# Designing a minibinder for the sugar lactone lactonase YvrE from Sphingomonas

Target sequence: MGLPAEPEQRGRFVLRIDPAGALGVVADGFDQPNGIVFSPDGRTLYVSDTGGALNPEGPREIRAFDVIDGVRLARERHFATLDHGIPDGLTVDNERRVYAATADGAAIWSPAGEPLGIIPTPVTCGNLAFGGRDGRTLFLCATDRVFAIDTMARGWT

Starting binder: MIWIDYPGADSAEVVRDEDGNRVVRLFDEDGEVIKTVSLNPYDEDLIFTSKDQPSPKQNGRVLLVV

This is the structural model for those sequences.
């Protein structure tokens, strides 16, 4: 019985719990929605779709949405696609750059979706976050190790 | 995945309650549970992975990856 515990072919929604505690759907159409992060001004939401982890022809992308009135999503659009691996965990910095944990490390895009480069890791990076004394240390979670890289960028929280 | 706009929520997790139902527990900054929300309406549509980690707070919102 060594198979993975949960199949990953269901998972089509981004859900929201509102200020009254009510649960609802705010986005659909994903194969496997995974990483999620708001832009610093809260007007854009980024969601990764990692369906390509189980199905080679599945999505390996980040989608972006406008956030309307702080509570709804609109104008879904493609933001970025990876040629290799999946865009797992997401974060942003205070200059609105988008970071994704990938098989090759932390991939970075401008707010317009232009690739800015990658911070390589020797093994697959699954999550990432800014931290440290002044918010300029990018922590990269790669299997059972954490790498820390000081950056000129500052995370947003 | 779940976007949480509940006042006072600092973190969240998905757990099973005593009856085996999946729920989201919302915690305040002191780690106290302030709300429990049932996932039953959408339980069959959720993907659960090995990323069952405490969610970060962002701009007053909690984002939970399930």
């Amino acid at each position: 019985m060594g198979l993975p515990a949960e199949p990953e072919q269901r998972g089509r929604f981004v859900l929201r719990i509102d200020p009254a505690g009510a649960l609802g759907v705010v986005a659909d159409g994903f194969d496997q929605p995974n990483g999620i992060v708001f832009s610093p001004d809260g007007r854009t939401l980024y969601v990764s779709d990692t369906g390509g982890a189980l199905n080679p022809e599945g999505p390996r992308e980040i989608r972006a949405f406008d956030v309307i009135d702080g509570v709804r999503l609109a104008r879904e659009r493609h933001f970025a696609t990876l040629d290799h691996g999946i865009p797992d965990g997401l974060t942003v910095d205070n200059e609105r750059r988008v970071y994704a944990a990938t098989a090759d490390g932390a991939a970075i895009w401008s707010p317009a979706g232009e690739p800015l480069g990658i911070i390589p890791t020797p093994v697959t990076c699954g999550n990432l976050a800014f931290g440290g004394r002044d918010g300029r240390t990018l922590f990269l979670c790669a299997t059972d190790r954490v790498f820390a890289i000081d950056t000129m960028a500052r995370g947003w929280t | 995945m779940i976007w949480i706009d509940y006042p006072g929520a600092d973190s969240a997790e998905v757990v099973r309650d005593e009856d085996g139902n999946r729920v989201v527990r919302l915690f305040d900054e002191d780690g106290e549970v302030i709300k429990t929300v049932s996932l039953n309406p959408y339980d069959e549509d959720l993907i659960f992975t090995s990323k069952d980690q405490p969610s970060p707070k962002q701009n007053g919102r909690v984002l939970l990856v399930v």

All structures and binding effects here are computed predictions that experiments would still have to confirm.

## Trial 1: Asp45Asn + Ile47Ser

In the starting binder, our first baseline, Asp45 touches target Gly11 and Phe13, while Ile47 rests against Glu8, Arg10, Gly11 and Gln32. What happens when these loop residues become asparagine and serine?

The calculation favors the pair, which becomes the baseline. Asn45 hydrogen-bonds to the backbone of Gly11 and adds a backbone bond with Phe13, while Ser47 only grazes the target. The amide, which can donate hydrogen bonds, may anchor this loop better, though neither edit is tested alone.

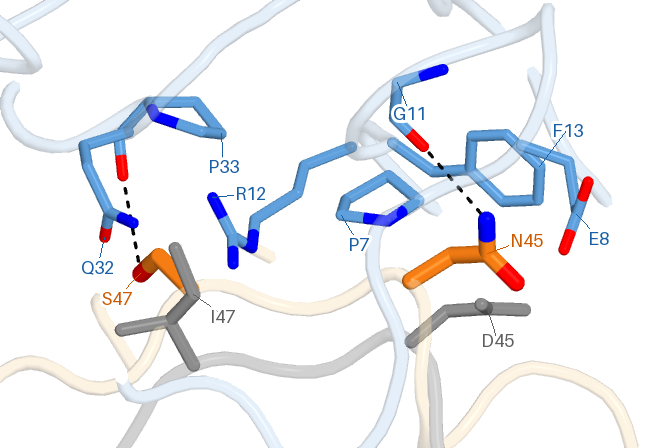
Asp45Asn + Ile47Ser near target Gly11, Phe13 and Gln32, with old side chains gray, new ones orange and target residues blue. In every panel, a dashed line is a polar contact in that particular model; the text counts only contacts that most of the models share.

## Trial 2: Glu44Ala + Phe48Asn + Leu63Pro

Binder Glu44 and Phe48 have no lasting target contacts, and Leu63 lies against target Ile36 and Phe38. How do alanine, asparagine and proline fare?

The calculation is indifferent, so the baseline stays. Pro63 keeps Phe38 but loses Ile36, Asn48 brushes Gln32, and Ala44 remains out of contact.

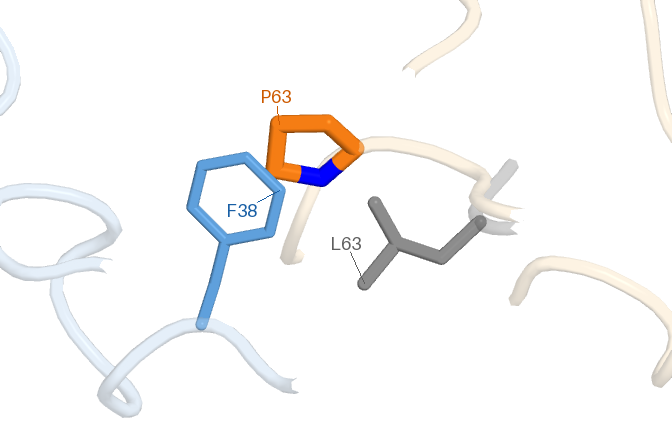
Leu63Pro beside target Phe38, with the old binder overlaid on the new pose.

## Trial 3: Tyr42Asp + Asn59Thr + Leu63Trp

Binder Tyr42 covers target Phe13, Leu15, Leu23 and Val25. Asn59 hydrogen-bonds to Trp156, and Leu63 meets Ile36 and Phe38. What follows from changing all three?

This set is strongly disfavored. Asp42 loses the whole patch, Thr59 hardly reaches Trp156, and Trp63 adds target Leu45 to its contacts. Replacing an aromatic ring with a charge beside a hydrophobic surface is a likely cost, but the other edits may contribute.

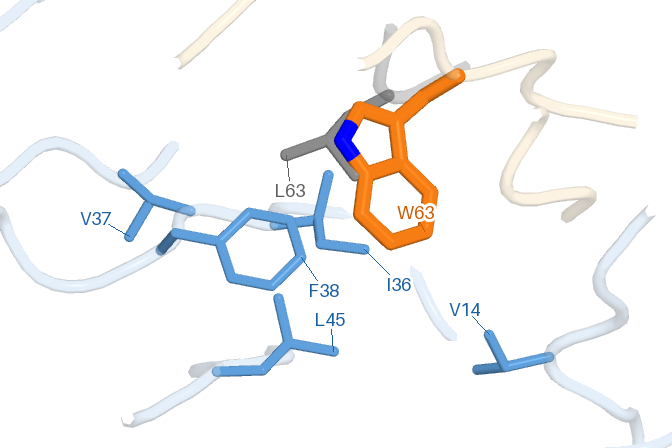
Leu63Trp among target Ile36, Phe38 and Leu45.

## Trial 4: Met1Leu + Val24Phe

Binder Met1 nestles among target Val14, Pro33, Asn34, Gly35 and Ile36, and Val24 touches Ile17. Do other hydrophobic residues serve as well?

The calculation disfavors them by a wide margin. Leu1 gains a backbone bond with Phe13 but loses Gly35. Phe24 still touches Ile17, while binder Tyr42 loses target Phe13 and Leu15. Branching at position 1 or bulk at 24 may disturb the fit.

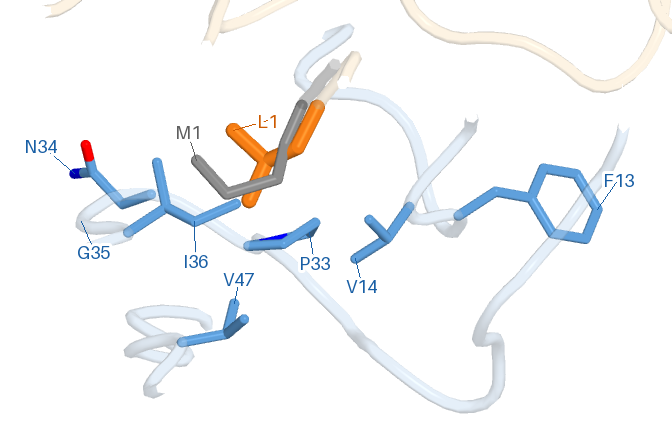
Met1Leu among target Val14, Pro33, Asn34 and Ile36.

## Trial 5: Pro7Arg + Asn40Gln + Gln58Glu

Binder Pro7 touches target Pro19, Gln58 touches Val37, and Asn40 has no regular partner. Does a set that adds charges make a difference?

It is neither favored nor disfavored, and is not kept. Arg7 only skims Pro19, and neither Gln40 nor Glu58 holds a contact. The original contacts seem to contribute little here.

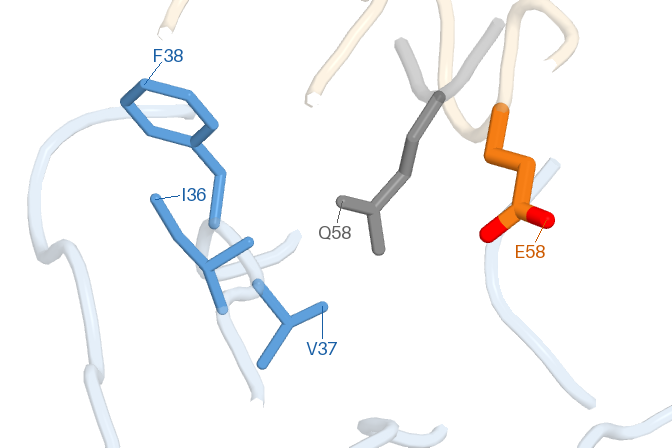
Gln58Glu near target Ile36, Val37 and Phe38.

## Trial 6: Val37Phe

Binder Val37 sits against target Ile17. What does a larger side chain do here?

The edit is disfavored. Phe37 keeps Ile17 and reaches Gly21, but binder Met1, Tyr6 and Val24 lose target Val14, Ala20 and Ile17, respectively. The ring probably crowds its neighbors.

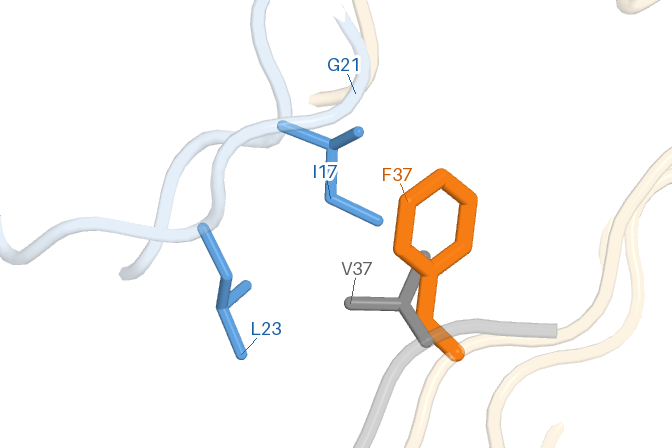
Val37Phe beside target Ile17, Gly21 and Leu23.

## Trial 7: Ser38Leu

Binder Ser38 makes only glancing contact with target Leu23. Does leucine change the picture?

The calculation has no preference, and serine stays. Leu38 is just as marginal to the interface, so its hydrophobic surface apparently finds little to cover.

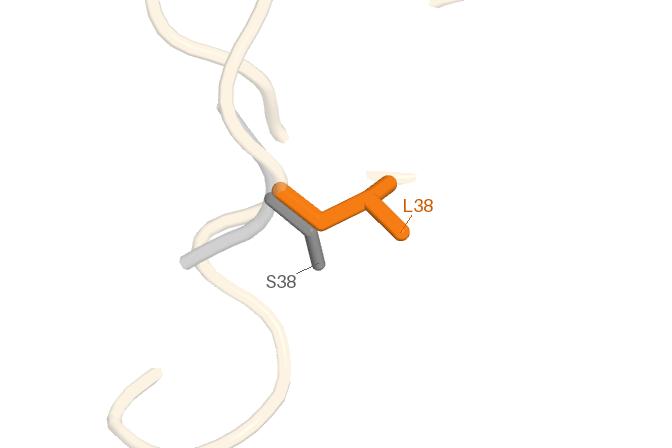
Ser38Leu, with no target residue near enough to be drawn.

## Trial 8: Asp5Ala + Leu46Val + Phe48Leu

Binder Asp5 forms a salt bridge with target Arg16, makes a backbone bond with Ile17 and touches Pro19. Leu46 meets Leu15, and Phe48 has no stable contact. What if all three shrink?

The result is heavily disfavored. The binder adopts a different pose, with Ala5 against target Pro33, Asn34 and Ile36, and neither Val46 nor Leu48 engaged. The salt bridge and Leu46 may help set the original placement, but their roles cannot be separated.

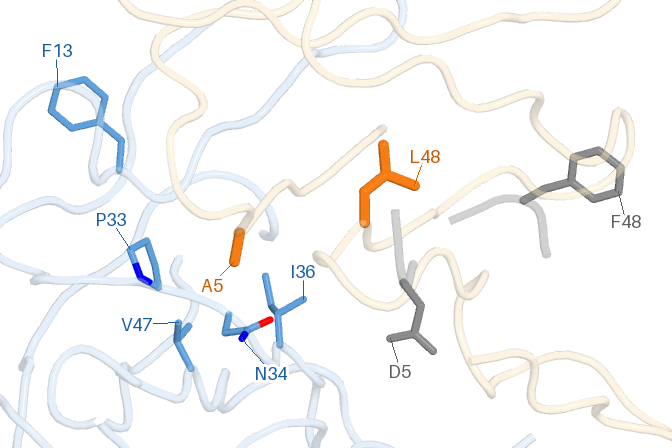
Asp5Ala + Phe48Leu with target Phe13, Pro33, Asn34 and Ile36, the old binder overlaid on the new pose.

## Trial 9: Met1Tyr

Binder Met1 fills the site between target Val14 and Ile36, and its backbone bonds to Leu15. How does an aromatic residue compare?

Tyrosine is strongly disfavored, and no reliable placement of the binder emerges. Together with the leucine variant, this suggests that the site suits a slender, flexible side chain.

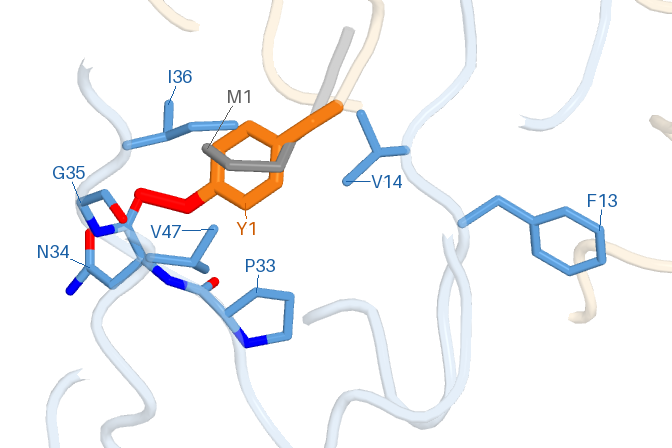
Met1Tyr with target Val14, Pro33, Asn34 and Ile36.

## Trial 10: Leu39Val + Phe48Val + Asn59Leu

Binder Leu39 touches target Leu23, Phe48 has no lasting partner, and Asn59 hydrogen-bonds to Trp156. What comes of these aliphatic replacements?

The calculation rates them about level with the baseline, which stands. Val39 nearly loses Leu23, and Val48 stays unengaged. Leu59 lies against Phe38 and Trp156, so hydrophobic contact may offset its lost hydrogen bond.

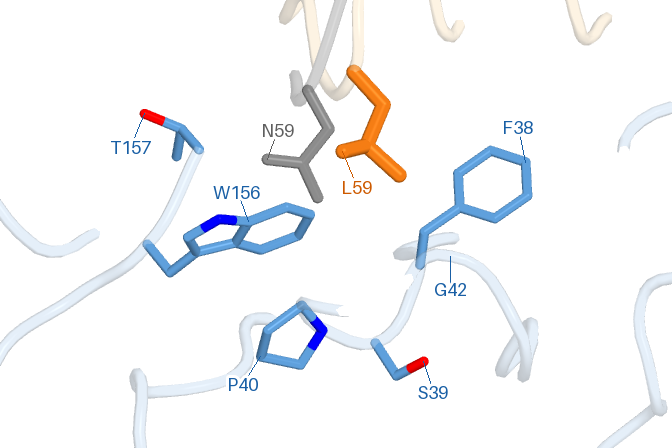
Asn59Leu near target Phe38, Trp156 and Thr157.

## Trial 11: Trp3Glu + Val37Ile

Binder Trp3 contacts target Arg16, Phe38, Gly70, Val71 and Leu73, with backbone bonds to Leu15 and Ile17. Val37 touches Ile17. How are glutamate and isoleucine received?

The calculation disfavors the pair. Glu3 keeps the backbone bonds and forms a salt bridge with Arg16, but loses Gly70, Val71 and Leu73. The charge pair probably cannot replace the buried ring. Ile37 still touches Ile17, though its extra bulk may also cost something.

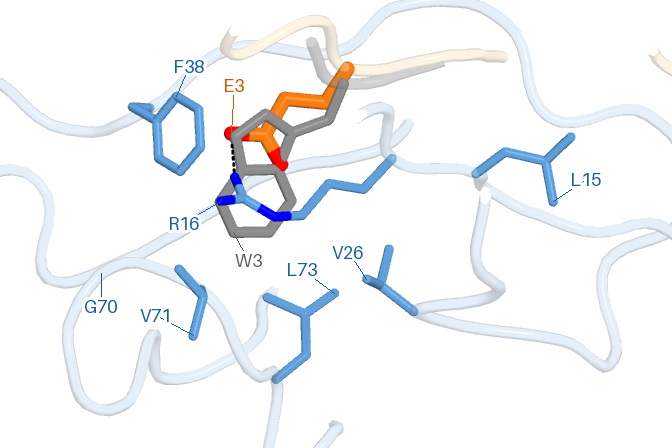
Trp3Glu among target Arg16, Phe38, Val71 and Leu73.

## Trial 12: Tyr6Pro

Binder Tyr6 lies along the target loop at Pro19, Ala20 and Gly21. What is the effect of proline?

It is disfavored. Pro6 contacts Ile17, Asp18 and Pro19 instead, leaving Ala20 and Gly21. Its shorter reach or its constraint on the backbone could be responsible.

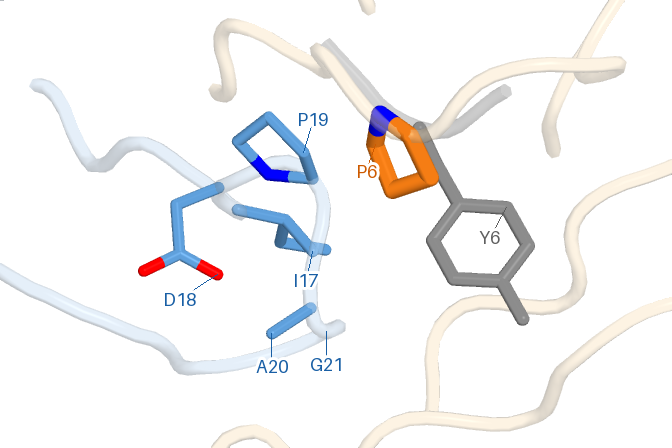
Tyr6Pro along the target stretch from Ile17 to Gly21.

## Trial 13: Leu39Trp + Asn45Met

Binder Leu39 touches target Leu23, and Asn45 hydrogen-bonds to the backbone at Gly11 and Phe13. How do larger, hydrophobic residues do?

The calculation strongly disfavors them. Trp39 scarcely meets Leu23, and Met45 gives up the hydrogen bonds and only grazes Gln9. Binder Tyr42 also loses target Leu23, and Leu46 loses Leu15, suggesting that the whole loop sits less well.

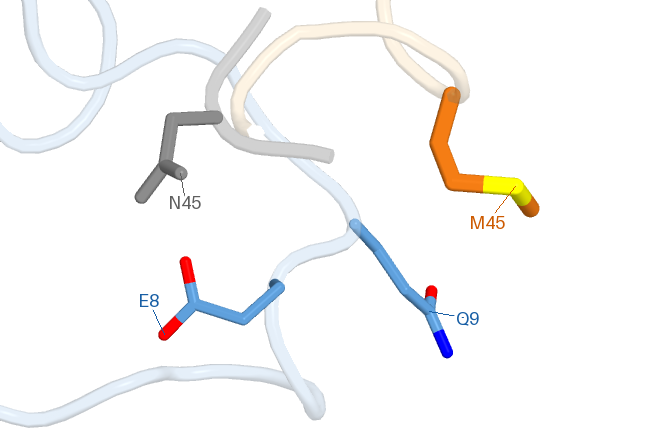
Asn45Met near target Glu8 and Gln9, with the old binder overlaid on the new pose.

## Trial 14: Pro56Phe

Binder Pro56, in a strand, has no consistent target contact. What does phenylalanine do in its place?

This edit is favored and joins the baseline. Phe56 reaches target Ile36, binder Asn59 gains a backbone bond with Thr157, and Trp3 touches Val26, although Lys51 loses its salt bridge to target Asp88. Added hydrophobic contact could explain the gain, as could freeing the strand from proline.

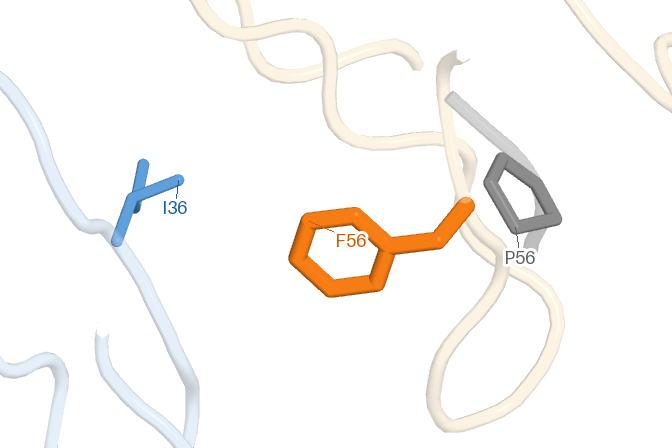
Pro56Phe beside target Ile36.

## Trial 15: Asn45Asp + Asn59Glu

Binder Asn45 hydrogen-bonds to target Gly11 and Phe13, and Asn59 to Trp156 and Thr157. Can acidic residues stand in for these amides?

The calculation disfavors the exchange. Asp45 still touches Phe13 but loses its hydrogen bonds, and Glu59 keeps Trp156 but loses Thr157. This fits a preference for asparagine at 45, without isolating it.

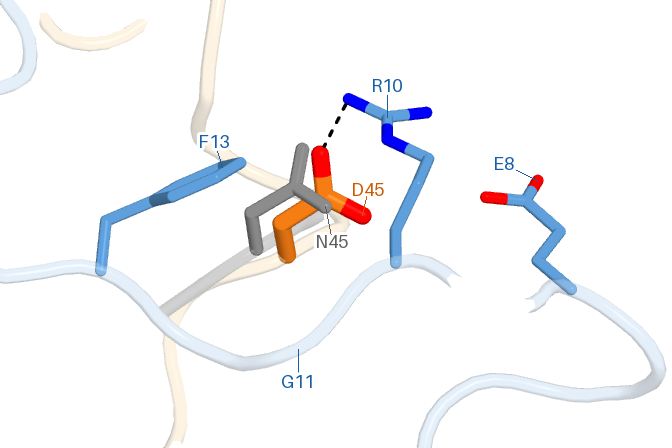
Asn45Asp near target Arg10, Gly11 and Phe13.

## Trial 16: Pro7His + Glu13Lys + Arg61Val

Binder Pro7 touches target Pro19, and Glu13 has no steady partner. Arg61 rests on Phe38 and hydrogen-bonds to the backbone of Gly70. How does this combination compare?

Favored by the calculation, it becomes the baseline. Val61 keeps Phe38 without the Gly70 bond, while His7 and Lys13 hold no target contacts. The contacts do not explain the gain, and no single edit can be credited.

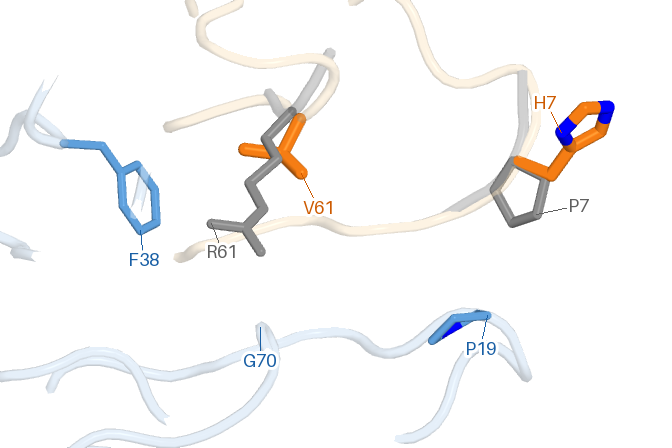
Arg61Val + Pro7His with target Pro19, Phe38 and Gly70.

## The final design

The best design carries Pro7His + Glu13Lys + Asp45Asn + Ile47Ser + Pro56Phe + Arg61Val. The calculation strongly favors it over the start and models its interface with confidence.

Final binder: MIWIDYHGADSAKVVRDEDGNRVVRLFDEDGEVIKTVSLNPYDENLSFTSKDQPSFKQNGVVLLVV

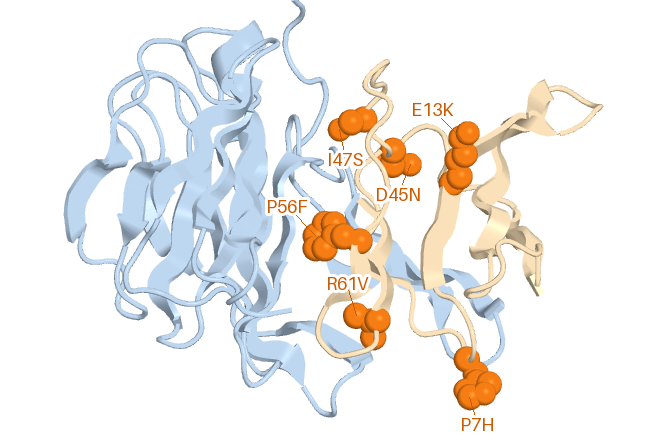
The final complex, with the target pale blue, the binder pale orange and the changed side chains as orange spheres.

## What this target wants from a binder

The predictions favor a first binder strand that pairs with the target backbone at Leu15 and Ile17. Here and just beyond, they prefer flexible Met1 by target Val14 and Ile36, broad Trp3 over Phe38, Val71 and Leu73, acidic Asp5 opposite Arg16, and aromatic Tyr6 along Pro19 to Gly21. Compact valines at binder positions 24 and 37 suit target Ile17.

In the binder's loop, the favored arrangement has Tyr42 covering the target's hydrophobic patch around Phe13 and Leu23, Leu46 on Leu15, and Asn45 bonding to the backbone at Gly11 and Phe13. Hydrophobic residues at binder positions 61 and 63 suit target Phe38, while either asparagine or leucine at 59 can meet Trp156. Phenylalanine is preferred to proline at 56, although its Ile36 contact does not persist in the final model.

The predictions argue against rings at binder positions 1 and 37, proline at 6, acids at 3 and 42, and removing the charge at 5. Binder positions 7, 38, 40, 44 and 48 appear more forgiving. Much of this advice rests on combined edits, and the clearest single-edit evidence is at positions 1, 6, 37, 38 and 56.